# Design review: a nanobody against an Actinomadura MmcQ/YjbR family DNA-binding protein

Target sequence: MDEKETERRKARLTEICTGLPEATSEPSGHGPHIVYRARKKTFAWYIDNHHGDDRVALWVKVTLDEQEALVGSDPERFYRAPYMGQHGWVAVRLDLPDVDWEEITELVTESYRLLAPKRLVAQLPA

Starting nanobody (VHH): DVQLVESGGGLVQPGGSLRLSCVASGFTFDAYHMGWVRQAPGKGLEWVSEIMENGDSIYADSVKGRFAISRDNAKNTLYLQMNRLKPEDTAVYYCARGEIPGLSLSYAGQGTQVTVSS

A model of the two together, with the target as the first chain:
């Protein structure tokens, strides 16, 4: 995947994440990673080449049952986030030929519901 | 300026316990996940443990079940309870700030020496 498409997908994800109530994006660490927070609560990451894995991924938190279902049903697209898998974090590949942006939006929103302050979650559409 | 001040190290016999503390200032402590890294004599840095702002914690296999990381956001303080210490736990322990689990940990303090010896 070329650099232009990578940047478009990063921008698209950032737009989705920061569209949620009081969500912000911040560059992170030494690489091209982005942290998305609702105030002080991290609900997603954009991760590029974590420990040399040559992958671009979204990390989001889901329930452990949902993590198992996602990884089991489509292990090419979904994998347990390194270090954080035991806490329900799943990685979603953003570097494959097709990205389902409706699915990405749903996963980001669900992670936000799990982790963001309840007053902010109440502002989401039913 | 980010400041991380470690304390609580010392000399202890194998099987003993220590509790490390790290007082943080110069940043919004509760917006970051925090962690511990260590450096044994003549070795590189080794990742030990991390705790997210939401309380999710992770451990290196070598310390899992023996060490417990915790934080008190009201006091801007990170803790590491170390139990059943072994000689191989001997190291300088550094408090670190991070944003990506297992990646991009930054330390700034002098560290605190832990020595496990009979």
């Amino acid at each position: 995947m070329d650099e232009k498409e990578t940047e478009r997908r990063k921008a698209r994800l950032t737009e989705i994440c920061t569209g949620l109530p009081e969500a912000t994006s911040e560059p992170s660490g030494h690489g091209p990673h982005i942290v998305y927070r609702a105030r002080k609560k991290t609900f997603a990451w954009y991760i590029d080449n974590h420990h040399g894995d040559d992958r671009v991924a979204l990390w989001v938190k889901v329930t452990l049952d949902e993590q198992e279902a996602l990884v089991g049903s489509d292990p090419e697209r979904f994998y347990r986030a390194p270090y954080m898998g035991q806490h329900g974090w799943v990685a979603v590949r953003l570097d494959l030929p097709d990205v389902d942006w409706e699915e990405i939006t749903e996963l980001v929103t669900e992670s936000y519901r799990l982790l963001a302050p309840k007053r902010l979650v109440a502002q989401l559409p039913a | 300026d980010v400041q991380l001040v470690e304390s609580g190290g010392g000399l202890v016999q194998p099987g003993g316990s220590l509790r490390l503390s790290c007082v943080a200032s110069g940043f919004t402590f509760d917006a970051y996940h925090m962690g511990w890294v260590r450096q044994a004599p003549g070795k590189g840095l080794e990742w030990v443990s991390e705790i997210m702002e939401n309380g999710d914690s992770i451990y290196a296999d070598s310390v899992k079940g023996r060490f417990a990381i915790s934080r008190d956001n009201a006091k801007n303080t990170l803790y590491l309870q170390m139990n059943r210490l072994k000689p191989e736990d001997t190291a300088v322990y550094y408090c670190a700030r991070g944003e990506i689990p297992g990646l991009s940990l930054s330390y700034a303090g002098q560290g605190t020496q832990v020595t496990v010896s009979s």

The site spanned strands and loops of the target. Trp45, Ile47, Trp59, Tyr83, Met84 and Trp89 offered hydrophobic surface, while Arg37, Lys40 and Lys61 offered positive charge. Residues are numbered sequentially along each chain, not by an antibody scheme. All structures and binding effects here were predicted by computation, not measured.

## 1. Positions 56 and 100

The pair p.Asp56His and p.Ile100Leu was predicted to be deleterious. In the starting binder, Asp56 formed a salt bridge with target Lys61, and Ile100 rested against target Ser28, His33, Trp45 and Ile47. The variant could not be placed reliably, so losing the charge and changing the branching were only possible causes. The starting design remained the current lead.

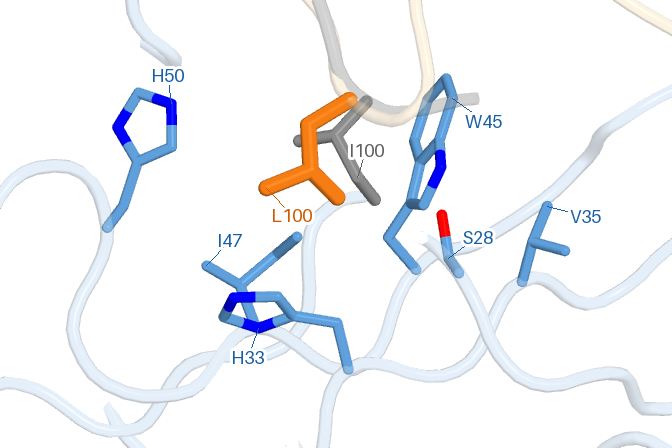
The p.Ile100Leu edit near target His33, Trp45 and Ile47, with the old side chain gray, the new one orange and target residues blue. Only one of the repeated predictions is pictured each time, with dashes for its possible hydrogen bonds; only those that persist from model to model count as bonds in the text.

## 2. Positions 56, 57 and 100

Combining p.Asp56Gly, p.Ser57Thr and p.Ile100Pro had a negative predicted effect, and the variant was dropped. Its binding geometry was uncertain. Glycine removed the acid that paired with target Lys61, and proline would restrict the binder loop. Threonine added a branch where the binder's backbone had hydrogen-bonded to target His87. Any of these could have contributed.

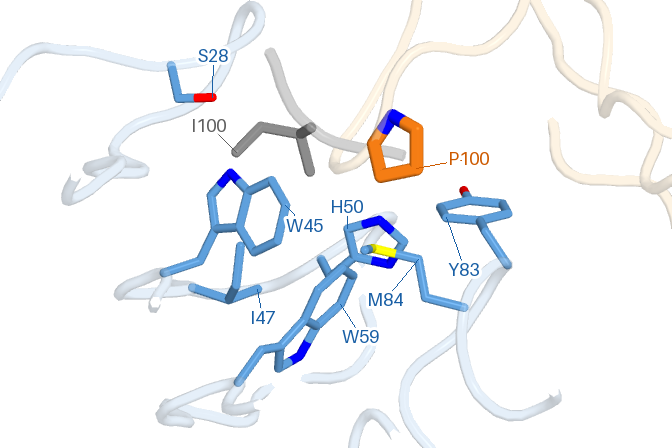
The p.Ile100Pro edit beside target Ser28, Trp45 and Ile47.

## 3. Positions 56 and 58

The variant carrying p.Asp56Thr and p.Ile58Tyr was predicted to be deleterious and was set aside. Threonine could not replace the salt bridge to target Lys61, and tyrosine may have been too bulky where binder Ile58 had met target Tyr83 and Met84. No dependable model of the complex was available to test either idea.

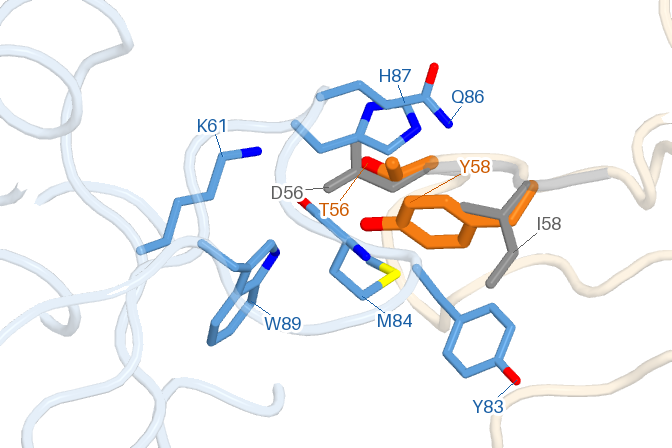
The p.Ile58Tyr and p.Asp56Thr edits, laid onto the earlier design's pose, near target Lys61, Tyr83 and Met84.

## 4. Position 58

On its own, p.Ile58Met was predicted to be beneficial, and this variant became the current lead. Like isoleucine, methionine lay against target Tyr83 and Met84, but its flexible, unbranched chain may have fitted that loop better. Elsewhere, binder Ile100 replaced Pro101 against target Trp59, and binder Leu103 lost touch with target His33.

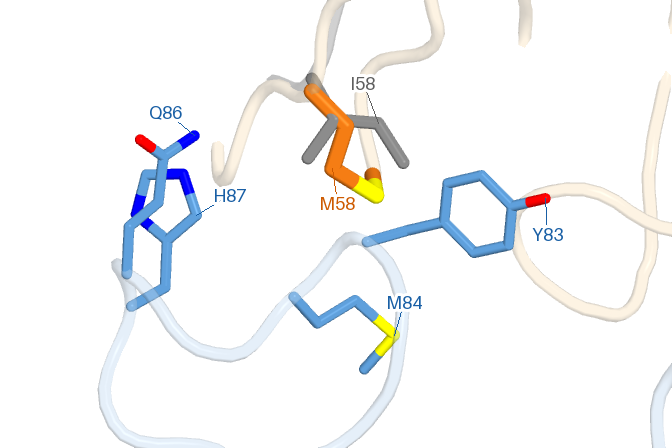
The p.Ile58Met edit beside target Tyr83, Met84 and His87.

## 5. Positions 31, 52 and 100

For p.Ala31Trp, p.Met52Leu and p.Ile100Asn together, the predicted effect was strongly negative, leaving the current lead unchanged. Binder Ala31 had touched target Lys40, and binder Met52 had met target Trp45 and Trp89. Asparagine put a polar amide where binder Ile100 had contacted target Ile47 and Trp59, a plausible cost. However, the edits were not separated and the variant's placement was unresolved.

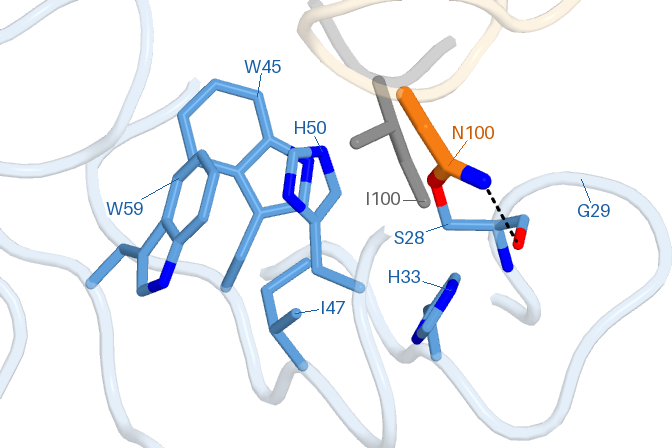
The p.Ile100Asn edit near target His33, Ile47 and Trp59.

## 6. Positions 54, 57 and 58

Together, p.Asn54Glu, p.Ser57Gly and p.Met58Phe were predicted to be strongly deleterious and were not kept. Binder Asn54 had leaned on target Leu115, and the backbone of binder Ser57 had hydrogen-bonded to target Gln86 and His87. Glycine may have loosened that backbone, or phenylalanine may have crowded target Tyr83 and Met84, but the new contacts could not be established.

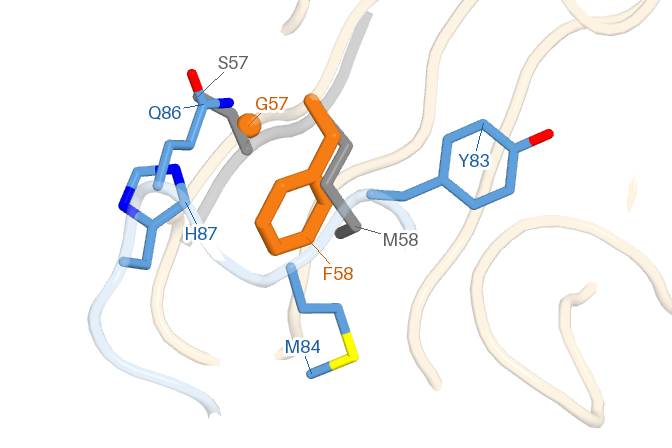
The p.Met58Phe and p.Ser57Gly edits beside target Tyr83, Met84, Gln86 and His87.

## 7. Position 54

The single edit p.Asn54Phe had a negative predicted effect, so asparagine stayed. Although binder Asn54 touched the hydrophobic target Leu115, the variant found no convincing orientation on the target. The position may have lacked room for a ring or needed a polar side chain.

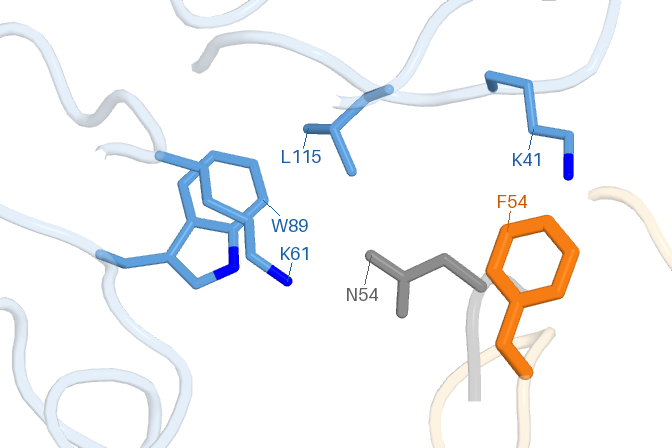
The p.Asn54Phe edit near target Lys41, Trp89 and Leu115.

## 8. Position 31

The predicted effect of p.Ala31Met was positive, and the edit joined the current lead. Alanine had contacted only target Lys40. Methionine also lay against target Arg37 and made a backbone hydrogen bond to it. Arginine and lysine have long hydrocarbon stems, which probably suited a longer nonpolar partner. Among other shifts, binder Glu99 gained contact with target Gly29, while binder Asp56 lost a hydrogen bond to target Trp89.

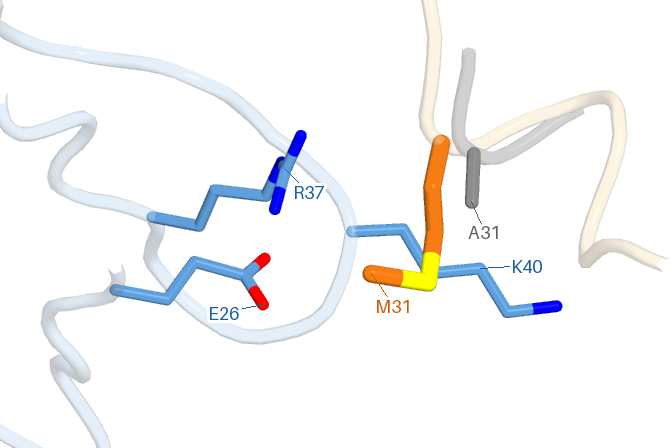
The p.Ala31Met edit beside target Glu26, Arg37 and Lys40.

## 9. Positions 53 and 105

Pairing p.Glu53Asp with p.Leu105Phe was predicted to be beneficial, and both edits were carried forward. Binder Asp53 preserved the hydrogen bonds to target Thr42 and added a backbone hydrogen bond to target Lys41, suggesting that the shorter acid fitted this strand well. Neither residue at binder position 105 contacted the target consistently, although an indirect contribution could not be excluded.

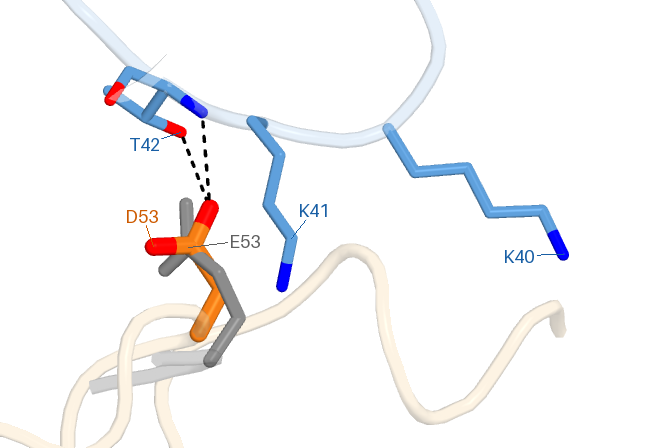
The p.Glu53Asp edit beside target Lys40, Lys41 and Thr42.

## 10. Positions 30 and 101

With p.Asp30Gln and p.Pro101Val, the predicted effect was negative, and the current lead stood. Glutamine still touched target Lys40 but gave up the salt bridge. Valine kept proline's contact with target Met84 while exchanging target Trp45 for Tyr83. The lost charge, a less rigid binder loop, or both could have been responsible.

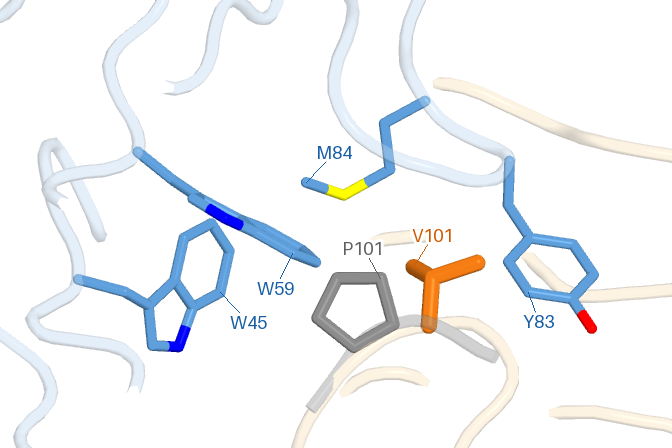
The p.Pro101Val edit among target Trp45, Trp59, Tyr83 and Met84.

## 11. Positions 56 and 99

The edits p.Asp56Ser and p.Glu99Leu were jointly predicted to be deleterious and were discarded. Serine lost the salt bridge to target Lys61. Leucine contacted target Glu26, Ser28 and Val35 and made a backbone hydrogen bond to Trp45, but glutamate's hydrogen bonds to target Ser28 and Gly29 disappeared. The added contacts apparently did not repay the polar losses.

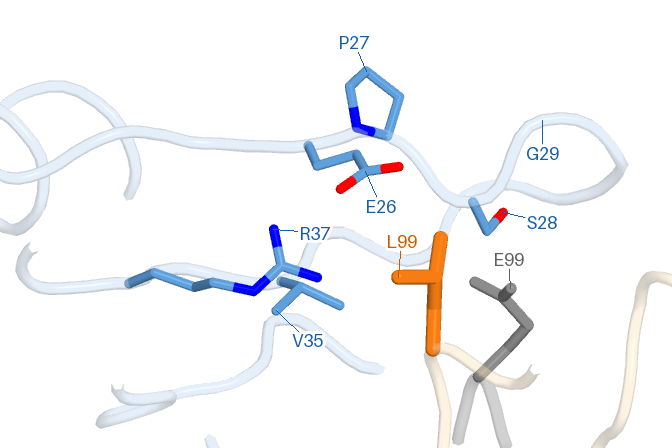
The p.Glu99Leu edit near target Glu26, Ser28, Gly29 and Val35.

## 12. Position 52

Tried alone, p.Met52Leu was predicted to be neutral, and the current lead kept methionine. Leucine stayed against target Met84 and Trp89 but no longer reached Trp45. This hydrophobic patch seemed to accept either side chain.

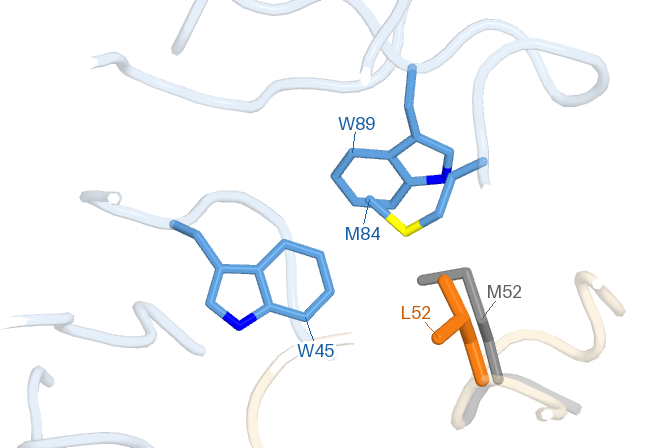
The p.Met52Leu edit beside target Trp45, Met84 and Trp89.

## 13. Positions 28, 32 and 101

The combination of p.Thr28Asn, p.Tyr32Gln and p.Pro101Trp had a strongly negative predicted effect and went no further. Binder Thr28 had touched target Lys40, and binder Tyr32 had grazed target Glu26 and Arg37. Neither replacement held a stable contact. Tryptophan met target Tyr83 in place of Trp45 and Met84, echoing valine at the same position. This suggested that proline fitted better, although it was never edited alone.

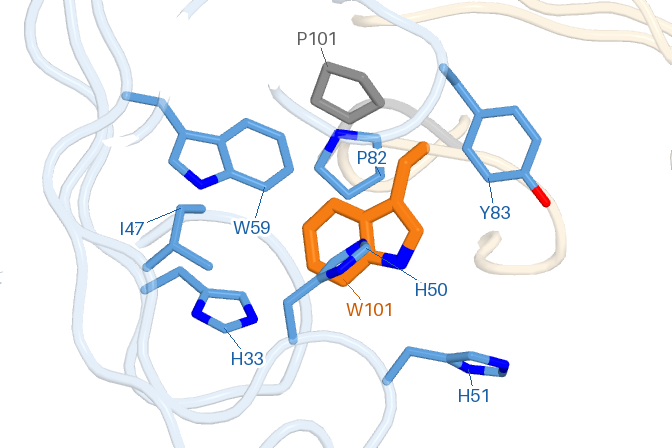
The p.Pro101Trp edit near target His50, Trp59 and Tyr83.

## 14. Positions 31 and 58

Restoring the starting residues through p.Met31Ala and p.Met58Ile was predicted to be deleterious, so both methionines stayed. Alanine made a backbone hydrogen bond to target Arg37 but lacked methionine's packing against it. Isoleucine contacted target Tyr83 and Met84 rather than His87, a shift that did not itself explain a loss. The outcome agreed with variants 4 and 8.

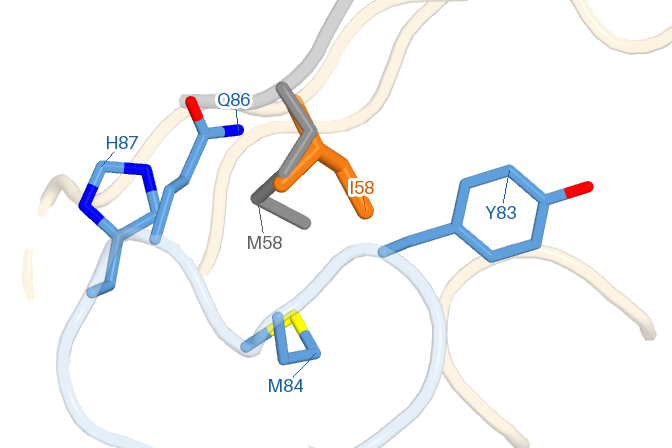
The p.Met58Ile edit beside target Tyr83, Met84 and His87.

## 15. Position 30

By itself, p.Asp30Tyr was predicted to be strongly deleterious, and aspartate was retained. Tyrosine touched and hydrogen-bonded to target Lys40 but could not form the salt bridge. Binder Thr28, Ile100 and Leu103 also lost contact with target Lys40, Trp59 and His51, respectively. Alongside the glutamine in variant 10, this pointed to a need for negative charge, with the ring's bulk perhaps adding to the cost.

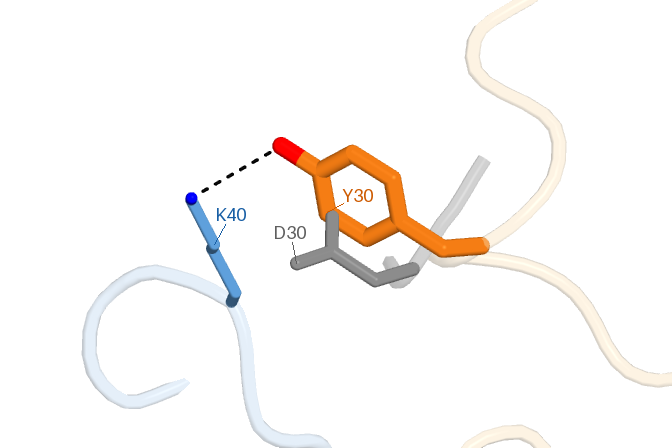
The p.Asp30Tyr edit beside target Lys40.

## 16. Positions 28, 33 and 52

The variant with p.Thr28Asp, p.His33Asn and p.Met52Leu was predicted to be beneficial and became the current lead. Binder Asp28 added a salt bridge to target Lys40, while binder Asp30 kept its own. Binder Asn33 only brushed target Trp45, where histidine had packed, and binder Leu52 met target Trp45, Met84 and Trp89. The added charge was a plausible explanation, since leucine alone had been neutral, but no variant isolated it.

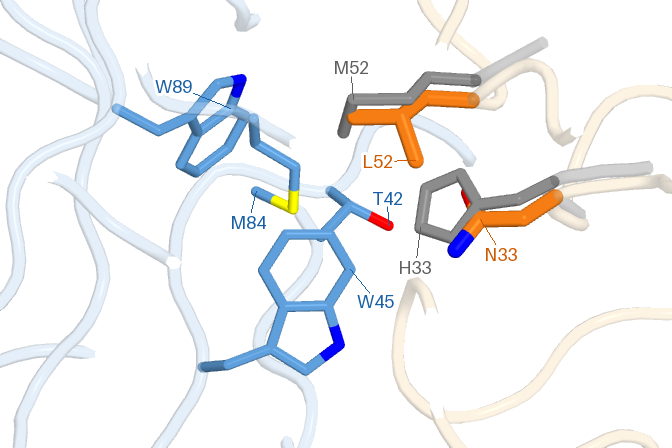
The p.Met52Leu and p.His33Asn edits near target Trp45, Met84 and Trp89.

## The best design

Variant 16 was the best overall, with a confidently modelled interface and a strongly positive predicted effect relative to the start. It carried p.Thr28Asp, p.Ala31Met, p.His33Asn, p.Met52Leu, p.Glu53Asp, p.Ile58Met and p.Leu105Phe.

Final sequence: DVQLVESGGGLVQPGGSLRLSCVASGFDFDMYNMGWVRQAPGKGLEWVSEILDNGDSMYADSVKGRFAISRDNAKNTLYLQMNRLKPEDTAVYYCARGEIPGLSFSYAGQGTQVTVSS

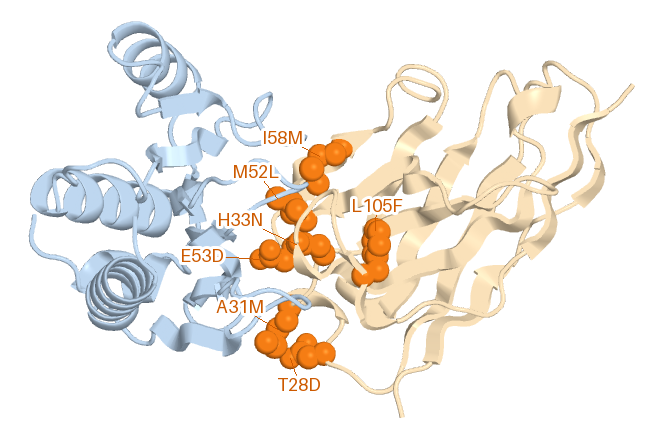
The final complex, with the target pale blue, the binder pale orange and side chains that differ from the start as orange spheres.

## What this target wants from a binder

The predictions favored acids facing the target's lysines: binder Asp30, and probably Asp28, at Lys40, and binder Asp56 at Lys61. They also favored designs with binder Asp53 hydrogen-bonded to target Thr42, and binder Glu99 to target Ser28 and Gly29. Of these positions, only 30 was tested alone.

For packing, the predictions favored methionine at binder position 31, against target Arg37 and Lys40, and at 58, against target Tyr83 and Met84. Binder position 52 accepted methionine or leucine. Binder Ile100 and Pro101 covered the patch around target Trp45, Ile47 and Trp59, and every variant replacing either fared worse, though always alongside other edits.

The predictions disfavored removing the interface acids or introducing aromatic rings at binder positions 30 and 54. Combined edits suggested the same caution about rings at 31, 58 and 101.